# Minibinder design against a death-on-curing family toxin

The target is a type II toxin-antitoxin system death-on-curing family toxin from Campylobacterales.

Target sequence: MRYLSLQEVQIMHDDIINEIGGLKGANPKQIGLLDSALMQIQNDDYYPNFIDKLAHLMFACVKFHPFADGNKRTAIYIAKAFIKANKPEILPTNFYQELEYIIVCVADDSVSKDELKGILKHLLGLVCKQ

Starting binder: NEFDFFGNPEARRVVLANFAGNLASMRAFFPDFARRVRAGEVSDDDIEEYREVQRLYRLYLRLERRVRRAQ

In silico complex, binder last:
């Protein structure tokens, strides 16, 4: 399993802000929570399945607000990068568009982490396989 | 606010089109599953898949209604 470093995620975030505008930079406390999430998903005892790791990382990036701006977009791009690094064959071409509204619903608590897992399994063609 | 789907009618239309596509795909699953049950071609894994597709279908309906109500 190829895991993303905090530095790689911060570079992705910087690229996103350069593209869409907004405030660069990270909240020091919340960036530590994202770093912890990047480490936690490496523990197969707590995150045994690819979807468990993927969902937790996206959820952490949205809910912990590690960046000043662009947390929702960064969550989707982190997910794309993680899938590309490990399972590129299952990444649909419309992955970003399929998740744009859903990630807003994660942020406002109208989609739970378990519901996000279900959506991710569906989008990646893994509904009956974990 | 990095997304403003409700202040952008084109973004709303794209989201609704995506949800409609997902709902249509899930609707196609249900008759196929019923056919497999009648043929005796259903495992325990297939039953769990069916339940998962049902949960997803209800979730996507809920999200679609939420988008339509938002102005």
């Amino acid at each position: 399993m190829r895991y993303l470093s905090l530095q790689e995620v911060q570079i992705m975030h910087d690229d996103i802000i350069n593209e869409i505008g907004g405030l660069k930079g990270a909240n020091p406390k919340q960036i530590g929570l994202l770093d912890s999430a990047l480490m936690q998903i490496q523990n197969d005892d707590y995150y045994p399945n690819f979807i468990d790791k993927l969902a937790h990382l996206m959820f952490a990036c949205v809910k912990f607000h590690p960046f000043a701006d662009g947390n929702k977009r960064t969550a989707i791009y982190i997910a794309k990068a993680f899938i590309k690094a490990n399972k590129p064959e299952i990444l649909p071409t419309n992955f970003y568009q399929e998740l744009e509204y859903i990630i807003v619903c994660v942020a406002d608590d109208s989609v739970s982490k378990d519901e996000l897992k279900g959506i991710l399994k569906h989008l990646l063609g893994l509904v009956c396989k974990q | 606010n990095e997304f403003d789907f409700f202040g952008n009618p084109e973004a709303r239309r794209v989201v609704l089109a995506n949800f409609a596509g997902n709902l249509a795909s899930m609707r196609a699953f249900f008759p196929d599953f019923a056919r497999r049950v009648r043929a005796g071609e259903v495992s325990d894994d297939d039953i769990e898949e069916y339940r998962e597709v049902q949960r997803l279908y209800r979730l996507y309906l809920r999200l679609e209604r939420r988008v339509r109500r938002a102005q």

All structures and binding outcomes here come from prediction, and none has been measured.

## Mutant 1

With binder leucine 59 to arginine and leucine 63 to alanine, we'd expect much weaker binding than at the start. In the binder's second helix, Leu59 lies against target Glu115 and Ile119, and Leu63 against target Val111. Neither replacement holds a contact and the binder sits differently, which suggests this patch needs nonpolar bulk. The starting binder remains the working design until a mutant improves on it.

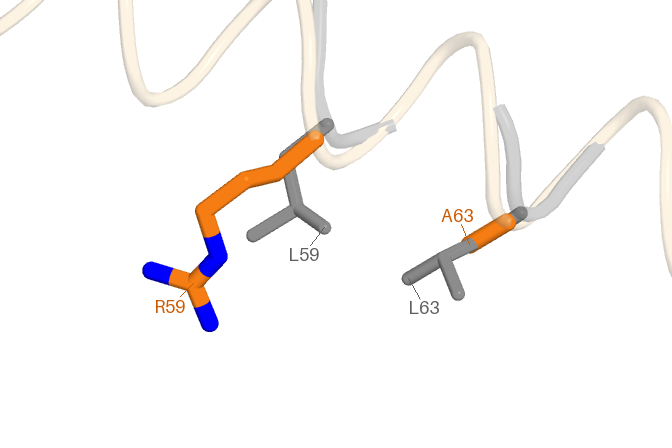
Leucine 63 to alanine and leucine 59 to arginine, with the old binder laid onto the new pose, old side chains gray, new ones orange, and no target residue (blue in close-ups) near enough to draw. Only one of the repeated predictions is pictured each time, with dashes for its possible hydrogen bonds; the description keeps to bonds found in a majority of the models.

## Mutant 2

Valine 15 to glutamate with arginine 66 to valine seems to hurt predicted binding badly. In the first helix, position 15 trades contact with target Tyr101 for a hydrogen bond to target His122. Val66 cannot reproduce the arginine's salt bridge to target Asp108 or its hydrogen bond to Tyr101. Binder Phe3 and Phe5 also lose contacts, so the disruption extends beyond the replaced residues.

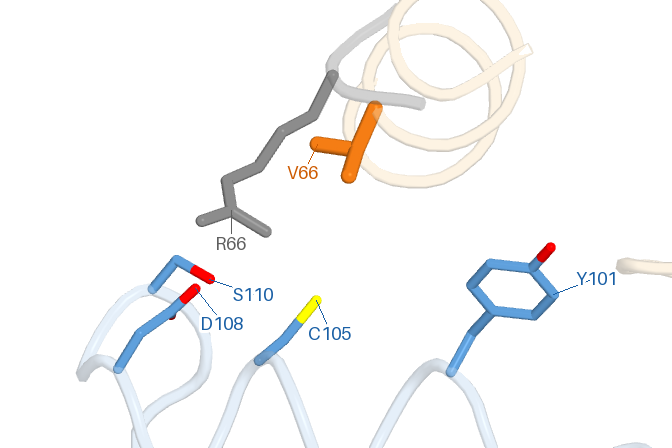
Arginine 66 to valine, with target Tyr101, Cys105, Asp108 and Ser110.

## Mutant 3

In the presence of glutamate 52 to phenylalanine and tyrosine 60 to leucine, predicted binding appears diminished. Phe52 rests against target Gly118, Lys121 and Val127 but gives up the salt bridge to Lys121. Leu60 loses the tyrosine's contact with target His122 and only grazes target Ile119. The added nonpolar contact apparently does not make up for these losses.

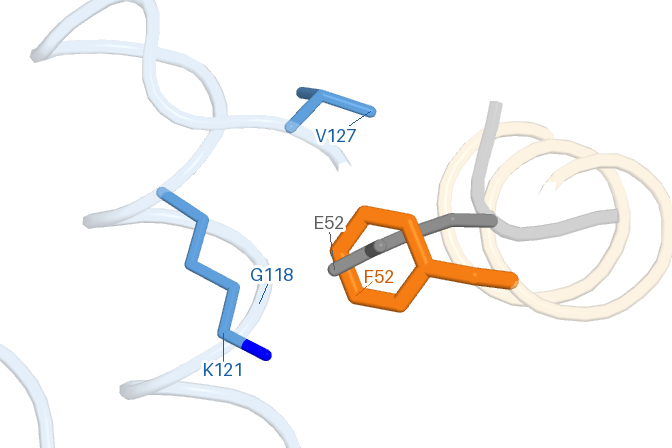
Glutamate 52 to phenylalanine, with target Gly118, Lys121 and Val127.

## Mutant 4

For phenylalanine 3 to tyrosine with phenylalanine 6 to methionine, we'd expect binding on par with the working design's. In the binder's N-terminal loop, Tyr3 keeps the ring against target Lys72, Arg73, Glu100 and Val104, though not Ile103. Met6 still meets target Tyr101, so position 6 may not need a ring. Neither replacement is carried forward.

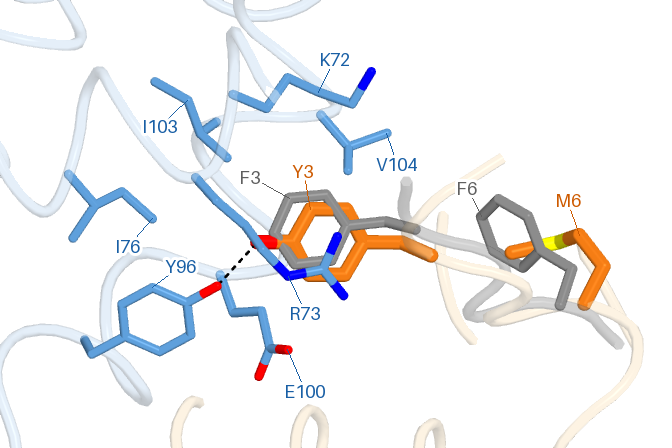
Phenylalanine 3 to tyrosine and phenylalanine 6 to methionine, with target Lys72, Arg73, Glu100, Ile103 and Val104.

## Mutant 5

Phenylalanine 5 to tryptophan with glutamate 52 to lysine seems to hurt predicted binding. Phe5 spans target Glu100, Tyr101 and Val104, whereas the larger Trp5 meets only Tyr101, and neighboring Phe3 loses some of its hold. Lys52 puts a positive charge where the salt bridge to target Lys121 was and finds no lasting partner. Poor fit and charge repulsion could both contribute.

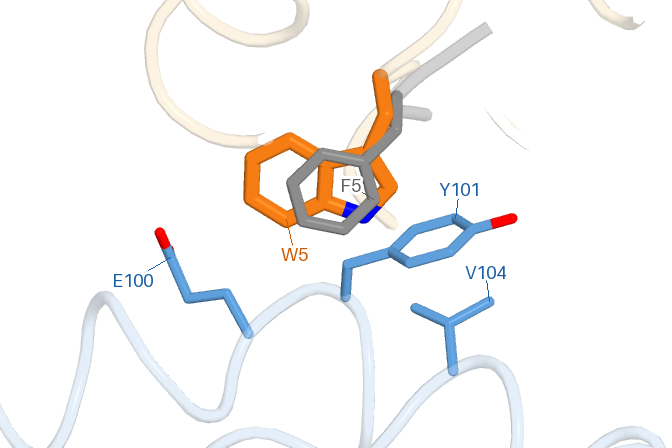
Phenylalanine 5 to tryptophan, with target Glu100, Tyr101 and Val104.

## Mutant 6

With tyrosine 60 to glutamine and arginine 66 to tryptophan, predicted binding appears greatly diminished. The binder cannot be placed reliably, so the new contacts are unknown. The replacements remove both the ring beside target His122 and the charge paired with target Asp108, and either loss could matter.

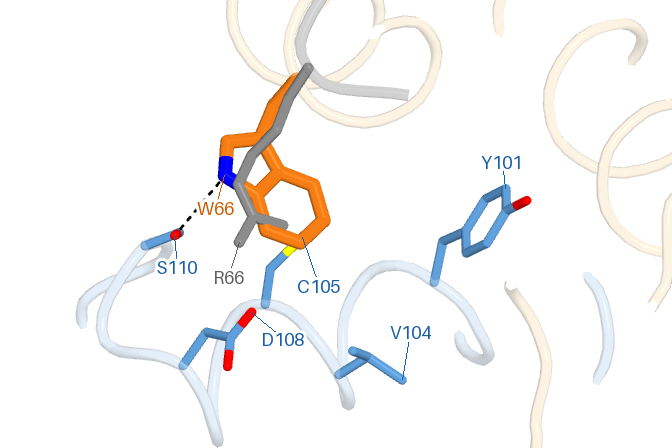
Arginine 66 to tryptophan, with target Tyr101, Val104, Cys105, Asp108 and Ser110.

## Mutant 7

For methionine 26 to lysine with tyrosine 60 to arginine, we'd expect far weaker binding than the working design's. Again no dependable pose emerges. Met26 and Tyr60 approach target His122 from different helices, and positive charges may be poorly tolerated in that largely nonpolar packing.

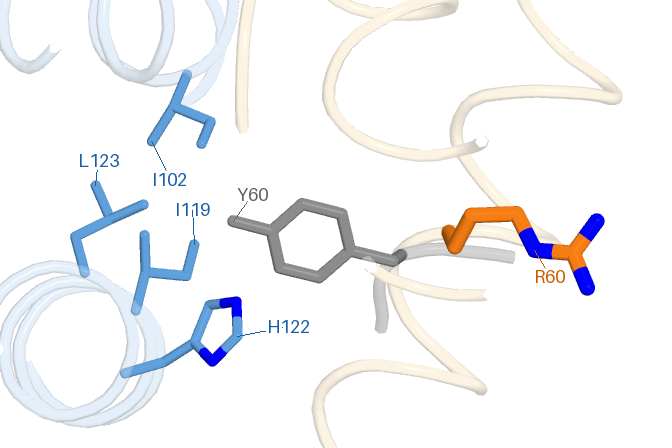
Tyrosine 60 to arginine, laid onto the earlier design's pose, with target Ile102, Ile119, His122 and Leu123.

## Mutant 8

Glutamate 2 to glutamine with leucine 56 to arginine seems to reduce predicted binding. Position 2 only brushes target Arg73 either way, making position 56 the likelier cause. Leu56 fits against target Gly118, Ile119 and His122, while Arg56 keeps only His122, adding a hydrogen bond to it. Binder Asn22, Met26 and Tyr60 lose interactions with that histidine, as if displaced.

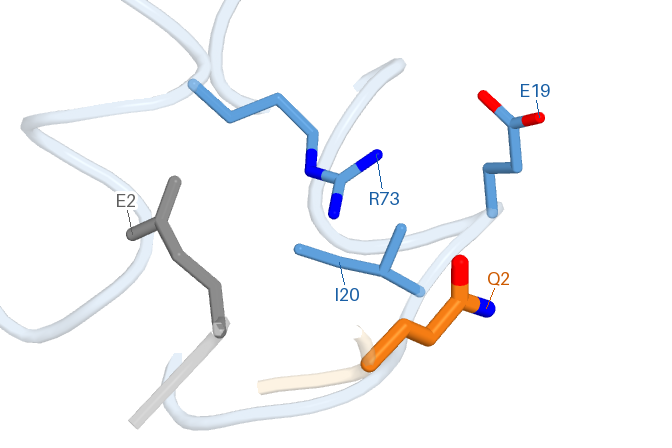
Glutamate 2 to glutamine, with the old binder laid onto the new pose and target Glu19, Ile20 and Arg73 drawn.

## Mutant 9

In the presence of glutamate 52 to arginine and arginine 66 to tyrosine, predicted binding appears weakened. Arg52 has no stable partner, and Tyr66 leans on target Tyr101 without the arginine's polar bonds. The salt bridges to target Lys121 and Asp108 both disappear, which plausibly explains the decline.

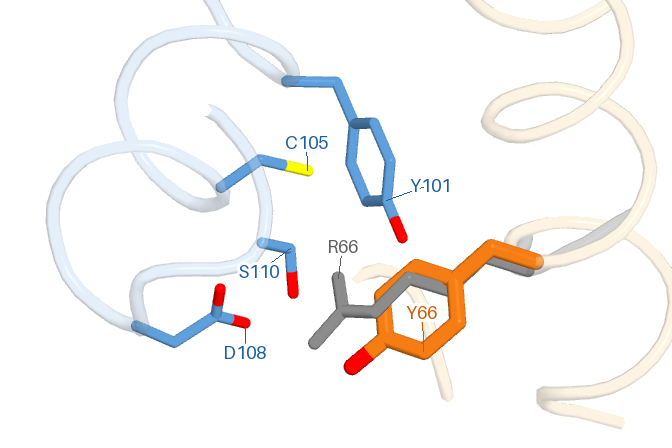
Arginine 66 to tyrosine, with target Tyr101, Cys105, Asp108 and Ser110.

## Mutant 10

With glutamate 2 to aspartate and phenylalanine 5 to tyrosine, we'd expect binding to match the working design's. Asp2 loses only glancing contacts. Tyr5 keeps target Glu100 but leaves Tyr101 and Val104, while binder Arg66 gains a hydrogen bond to target Ser110. The loop seems to tolerate some rearrangement, and the working design stays as it is.

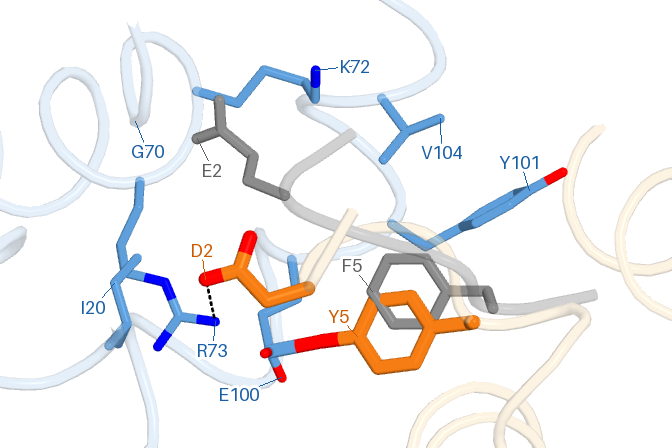
Phenylalanine 5 to tyrosine and glutamate 2 to aspartate, with target Gly70, Arg73, Glu100, Tyr101 and Val104.

## Mutant 11

Phenylalanine 5 to proline with phenylalanine 6 to leucine seems to help predicted binding. Pro5 still meets target Glu100, Tyr101 and Val104, and Leu6 still meets Tyr101. Binder Leu63 leaves target Val111, so the contacts do not explain the gain. Proline may stiffen the loop in a useful shape, but neither replacement is tested alone. This mutant becomes the working design.

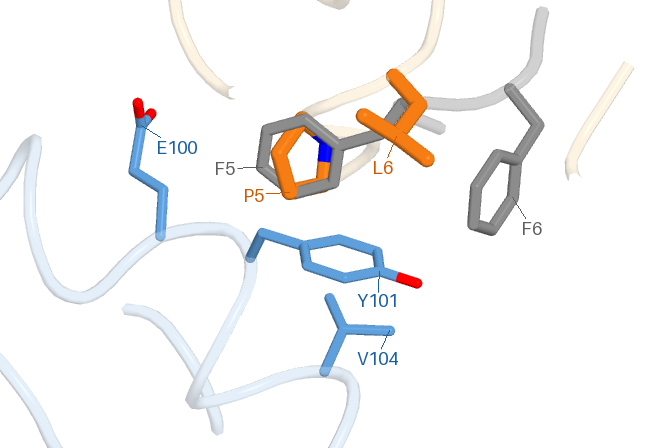
Phenylalanine 5 to proline and phenylalanine 6 to leucine, with target Glu100, Tyr101 and Val104.

## Mutant 12

With glutamate 52 to proline and leucine 59 to phenylalanine, predicted binding appears sharply diminished. The binder has no reliable placement. Proline removes the charge facing target Lys121 and probably distorts the second helix, while phenylalanine may be too bulky for the leucine's spot against target Glu115 and Ile119.

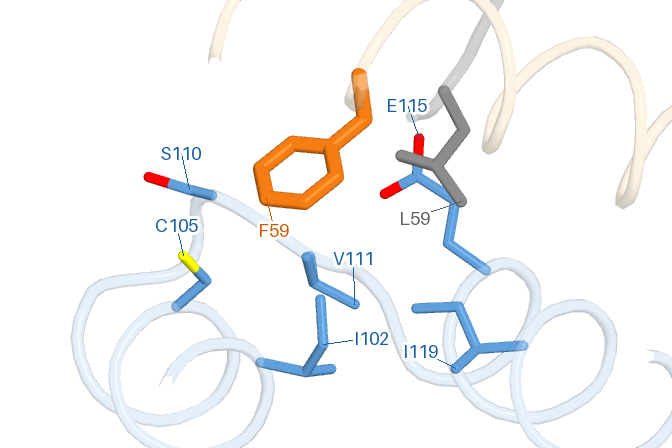
Leucine 59 to phenylalanine, with target Val111, Glu115 and Ile119.

## Mutant 13

For asparagine 22 to histidine with leucine 63 to glycine, we'd expect weaker binding than the working design's. His22 preserves the hydrogen bonds to target Glu98 and His122. Leu63, which in the working design rests against target Ile102 and Cys105, gives way to a glycine that only skims target Tyr101. Lost packing and a floppier helix are the likelier causes.

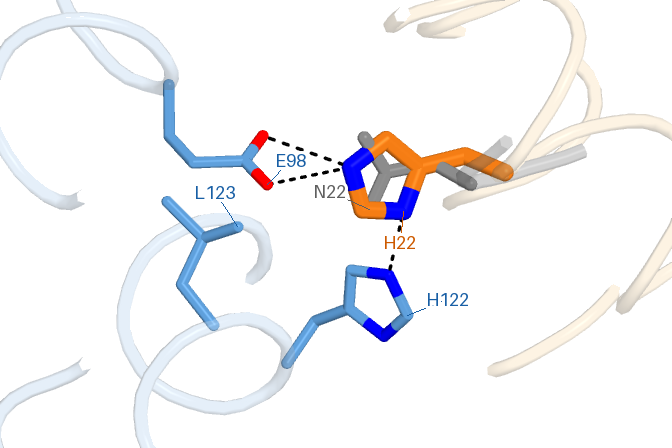
Asparagine 22 to histidine, with target Glu98, His122 and Leu123.

## Mutant 14

Asparagine 1 to aspartate with leucine 6 to proline seems to hurt predicted binding. Position 1 only grazes target Lys72 before and after. Pro6 keeps contact with target Tyr101, but binder Pro5 slips off target Glu100 and Val104. Consecutive prolines may force the loop into a less suitable shape.

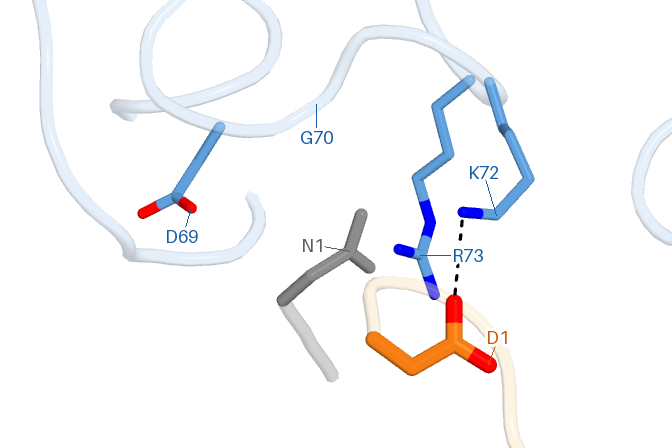
Asparagine 1 to aspartate, with target Asp69, Gly70, Lys72 and Arg73.

## Mutant 15

In the presence of valine 15 to alanine and valine 53 to alanine, predicted binding appears reduced. Ala15 hardly reaches target Tyr101, which the valine sits against. Position 53 is marginal either way, shifting from target Val127 toward Cys128, and binder Glu52 also leaves Val127. Trimming these side chains probably loosens the fit.

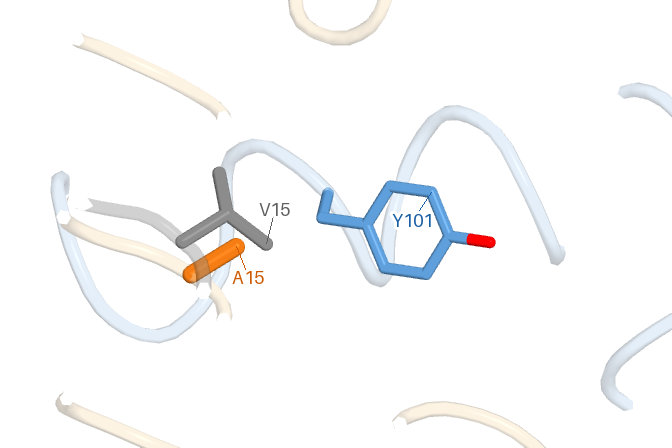
Valine 15 to alanine, with target Tyr101.

## Mutant 16

With phenylalanine 19 to tyrosine and tyrosine 60 to isoleucine, we'd expect much weaker binding than the working design's. Phe19 nestles against target Tyr101 and Ile102, but Tyr19 only brushes them, perhaps because its hydroxyl is hard to bury. Ile60 loses target His122 and finds nothing else. Every mutant lacking Tyr60 has fared worse, though always alongside another replacement.

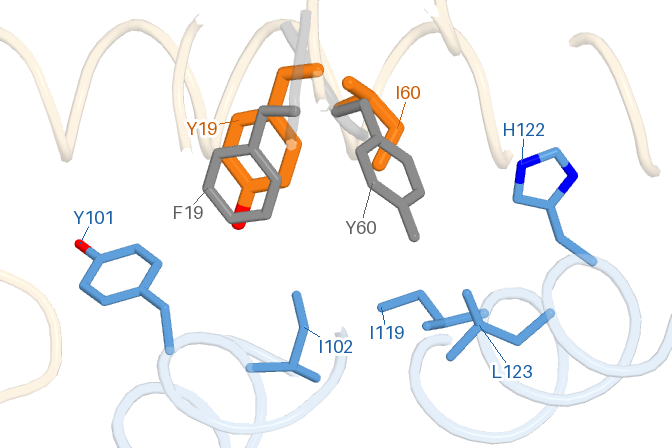
Phenylalanine 19 to tyrosine and tyrosine 60 to isoleucine, with target Tyr101, Ile102, Ile119 and His122.

## Mutant 17

Serine 25 to isoleucine with aspartate 32 to arginine seems to help predicted binding. Neither original residue, both in the first helix, holds a target contact. Ile25 adds nonpolar surface against target His122, while the long Arg32 hydrogen-bonds to the backbone of target Lys129 and lies against Gln130. Binder Glu49 also gains a hydrogen bond to the backbone of target Cys128, and binder Val53 settles against that residue. The broader interface probably accounts for the gain, and both replacements enter the working design.

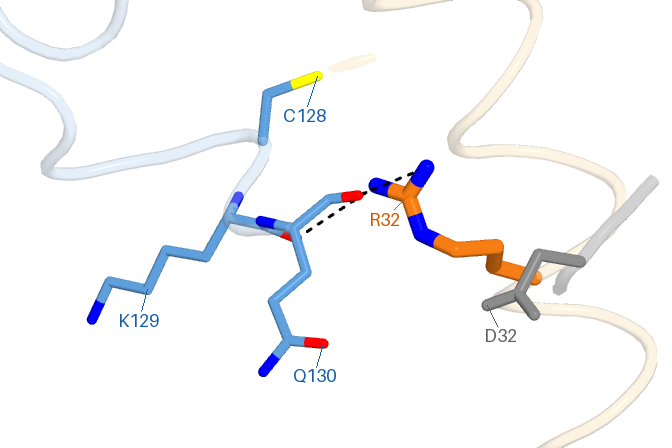
Aspartate 32 to arginine, with target Cys128, Lys129 and Gln130.

## Mutant 18

In the presence of asparagine 1 to aspartate and aspartate 4 to asparagine, predicted binding appears unaffected. Asp1 gains a backbone hydrogen bond to target Asp69, and position 4 stays clear of the target. Tolerance of Asp1 here points toward Pro6 as the problem in mutant 14. Neither replacement is kept.

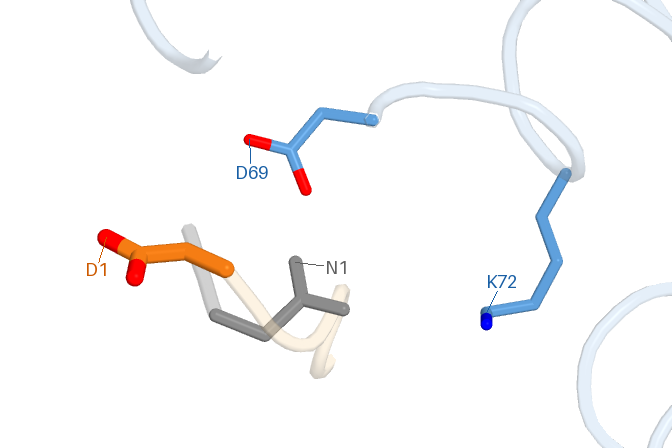
Asparagine 1 to aspartate, with target Asp69 and Lys72.

## Mutant 19

For asparagine 22 to histidine with arginine 66 to lysine, we'd expect binding on par with the working design's. His22 again bonds to target Glu98 and His122, supporting Gly63 as the problem in mutant 13. Lys66 loses the hydrogen bond to target Tyr101 but lies against Tyr101, Cys105 and Ser110 and keeps the Asp108 salt bridge. Valine, tryptophan and tyrosine all lack that charge, so it is probably what matters here. The working design is unchanged.

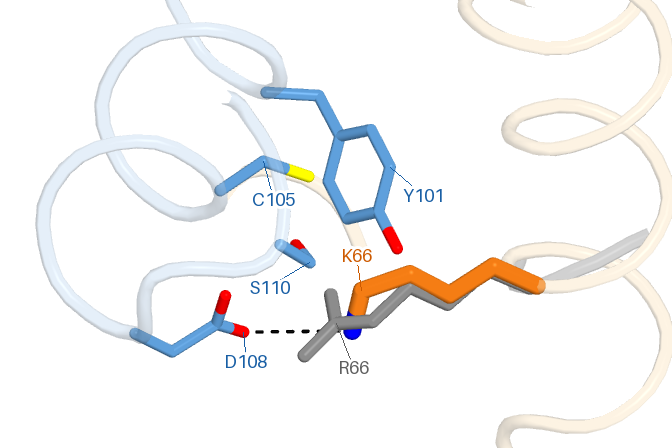
Arginine 66 to lysine, with target Tyr101, Cys105, Asp108 and Ser110.

## Final design

Mutant 17 is the best design overall, with a confidently modelled interface and stronger predicted binding than the start. It carries phenylalanine 5 to proline, phenylalanine 6 to leucine, serine 25 to isoleucine and aspartate 32 to arginine.

Final binder: NEFDPLGNPEARRVVLANFAGNLAIMRAFFPRFARRVRAGEVSDDDIEEYREVQRLYRLYLRLERRVRRAQ

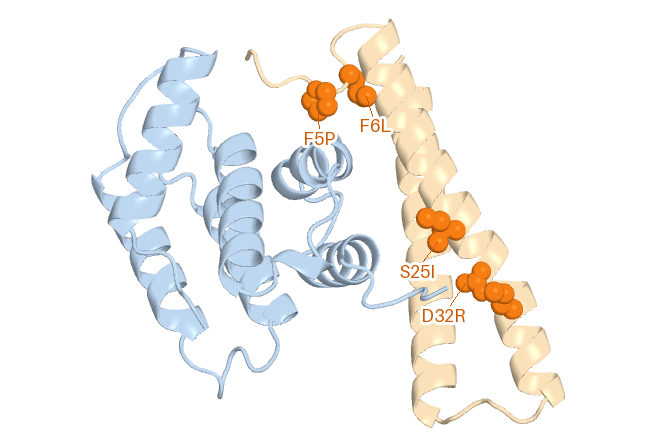
The final complex, with the target pale blue, the binder pale orange and side chains that differ from the start as orange spheres.

## What the predictions favor

Around target Tyr101, the predictions favor close nonpolar packing from binder Phe3, Pro5, Leu6, Val15 and Phe19. Around target Ile119 and His122, they favor binder Ile25, Met26, Leu56, Leu59 and the ring of Tyr60, with Leu63 filling the space by target Cys105.

The favored polar groups are an acid at binder position 52 for target Lys121, arginine or lysine at 66 for target Asp108, and asparagine or histidine at 22 for target Glu98 and His122. Binder Arg32 extends the interface to the target's C-terminal end. Binder Arg62 pairs with target Glu115 but is never varied.

The predictions disfavor charges at binder positions 15, 26, 56, 59 and 60, shrinking 15 or 63, losing the charge at 52 or 66, and proline at 6 or 52. Because replacements always come in pairs, each single-position preference is an inference.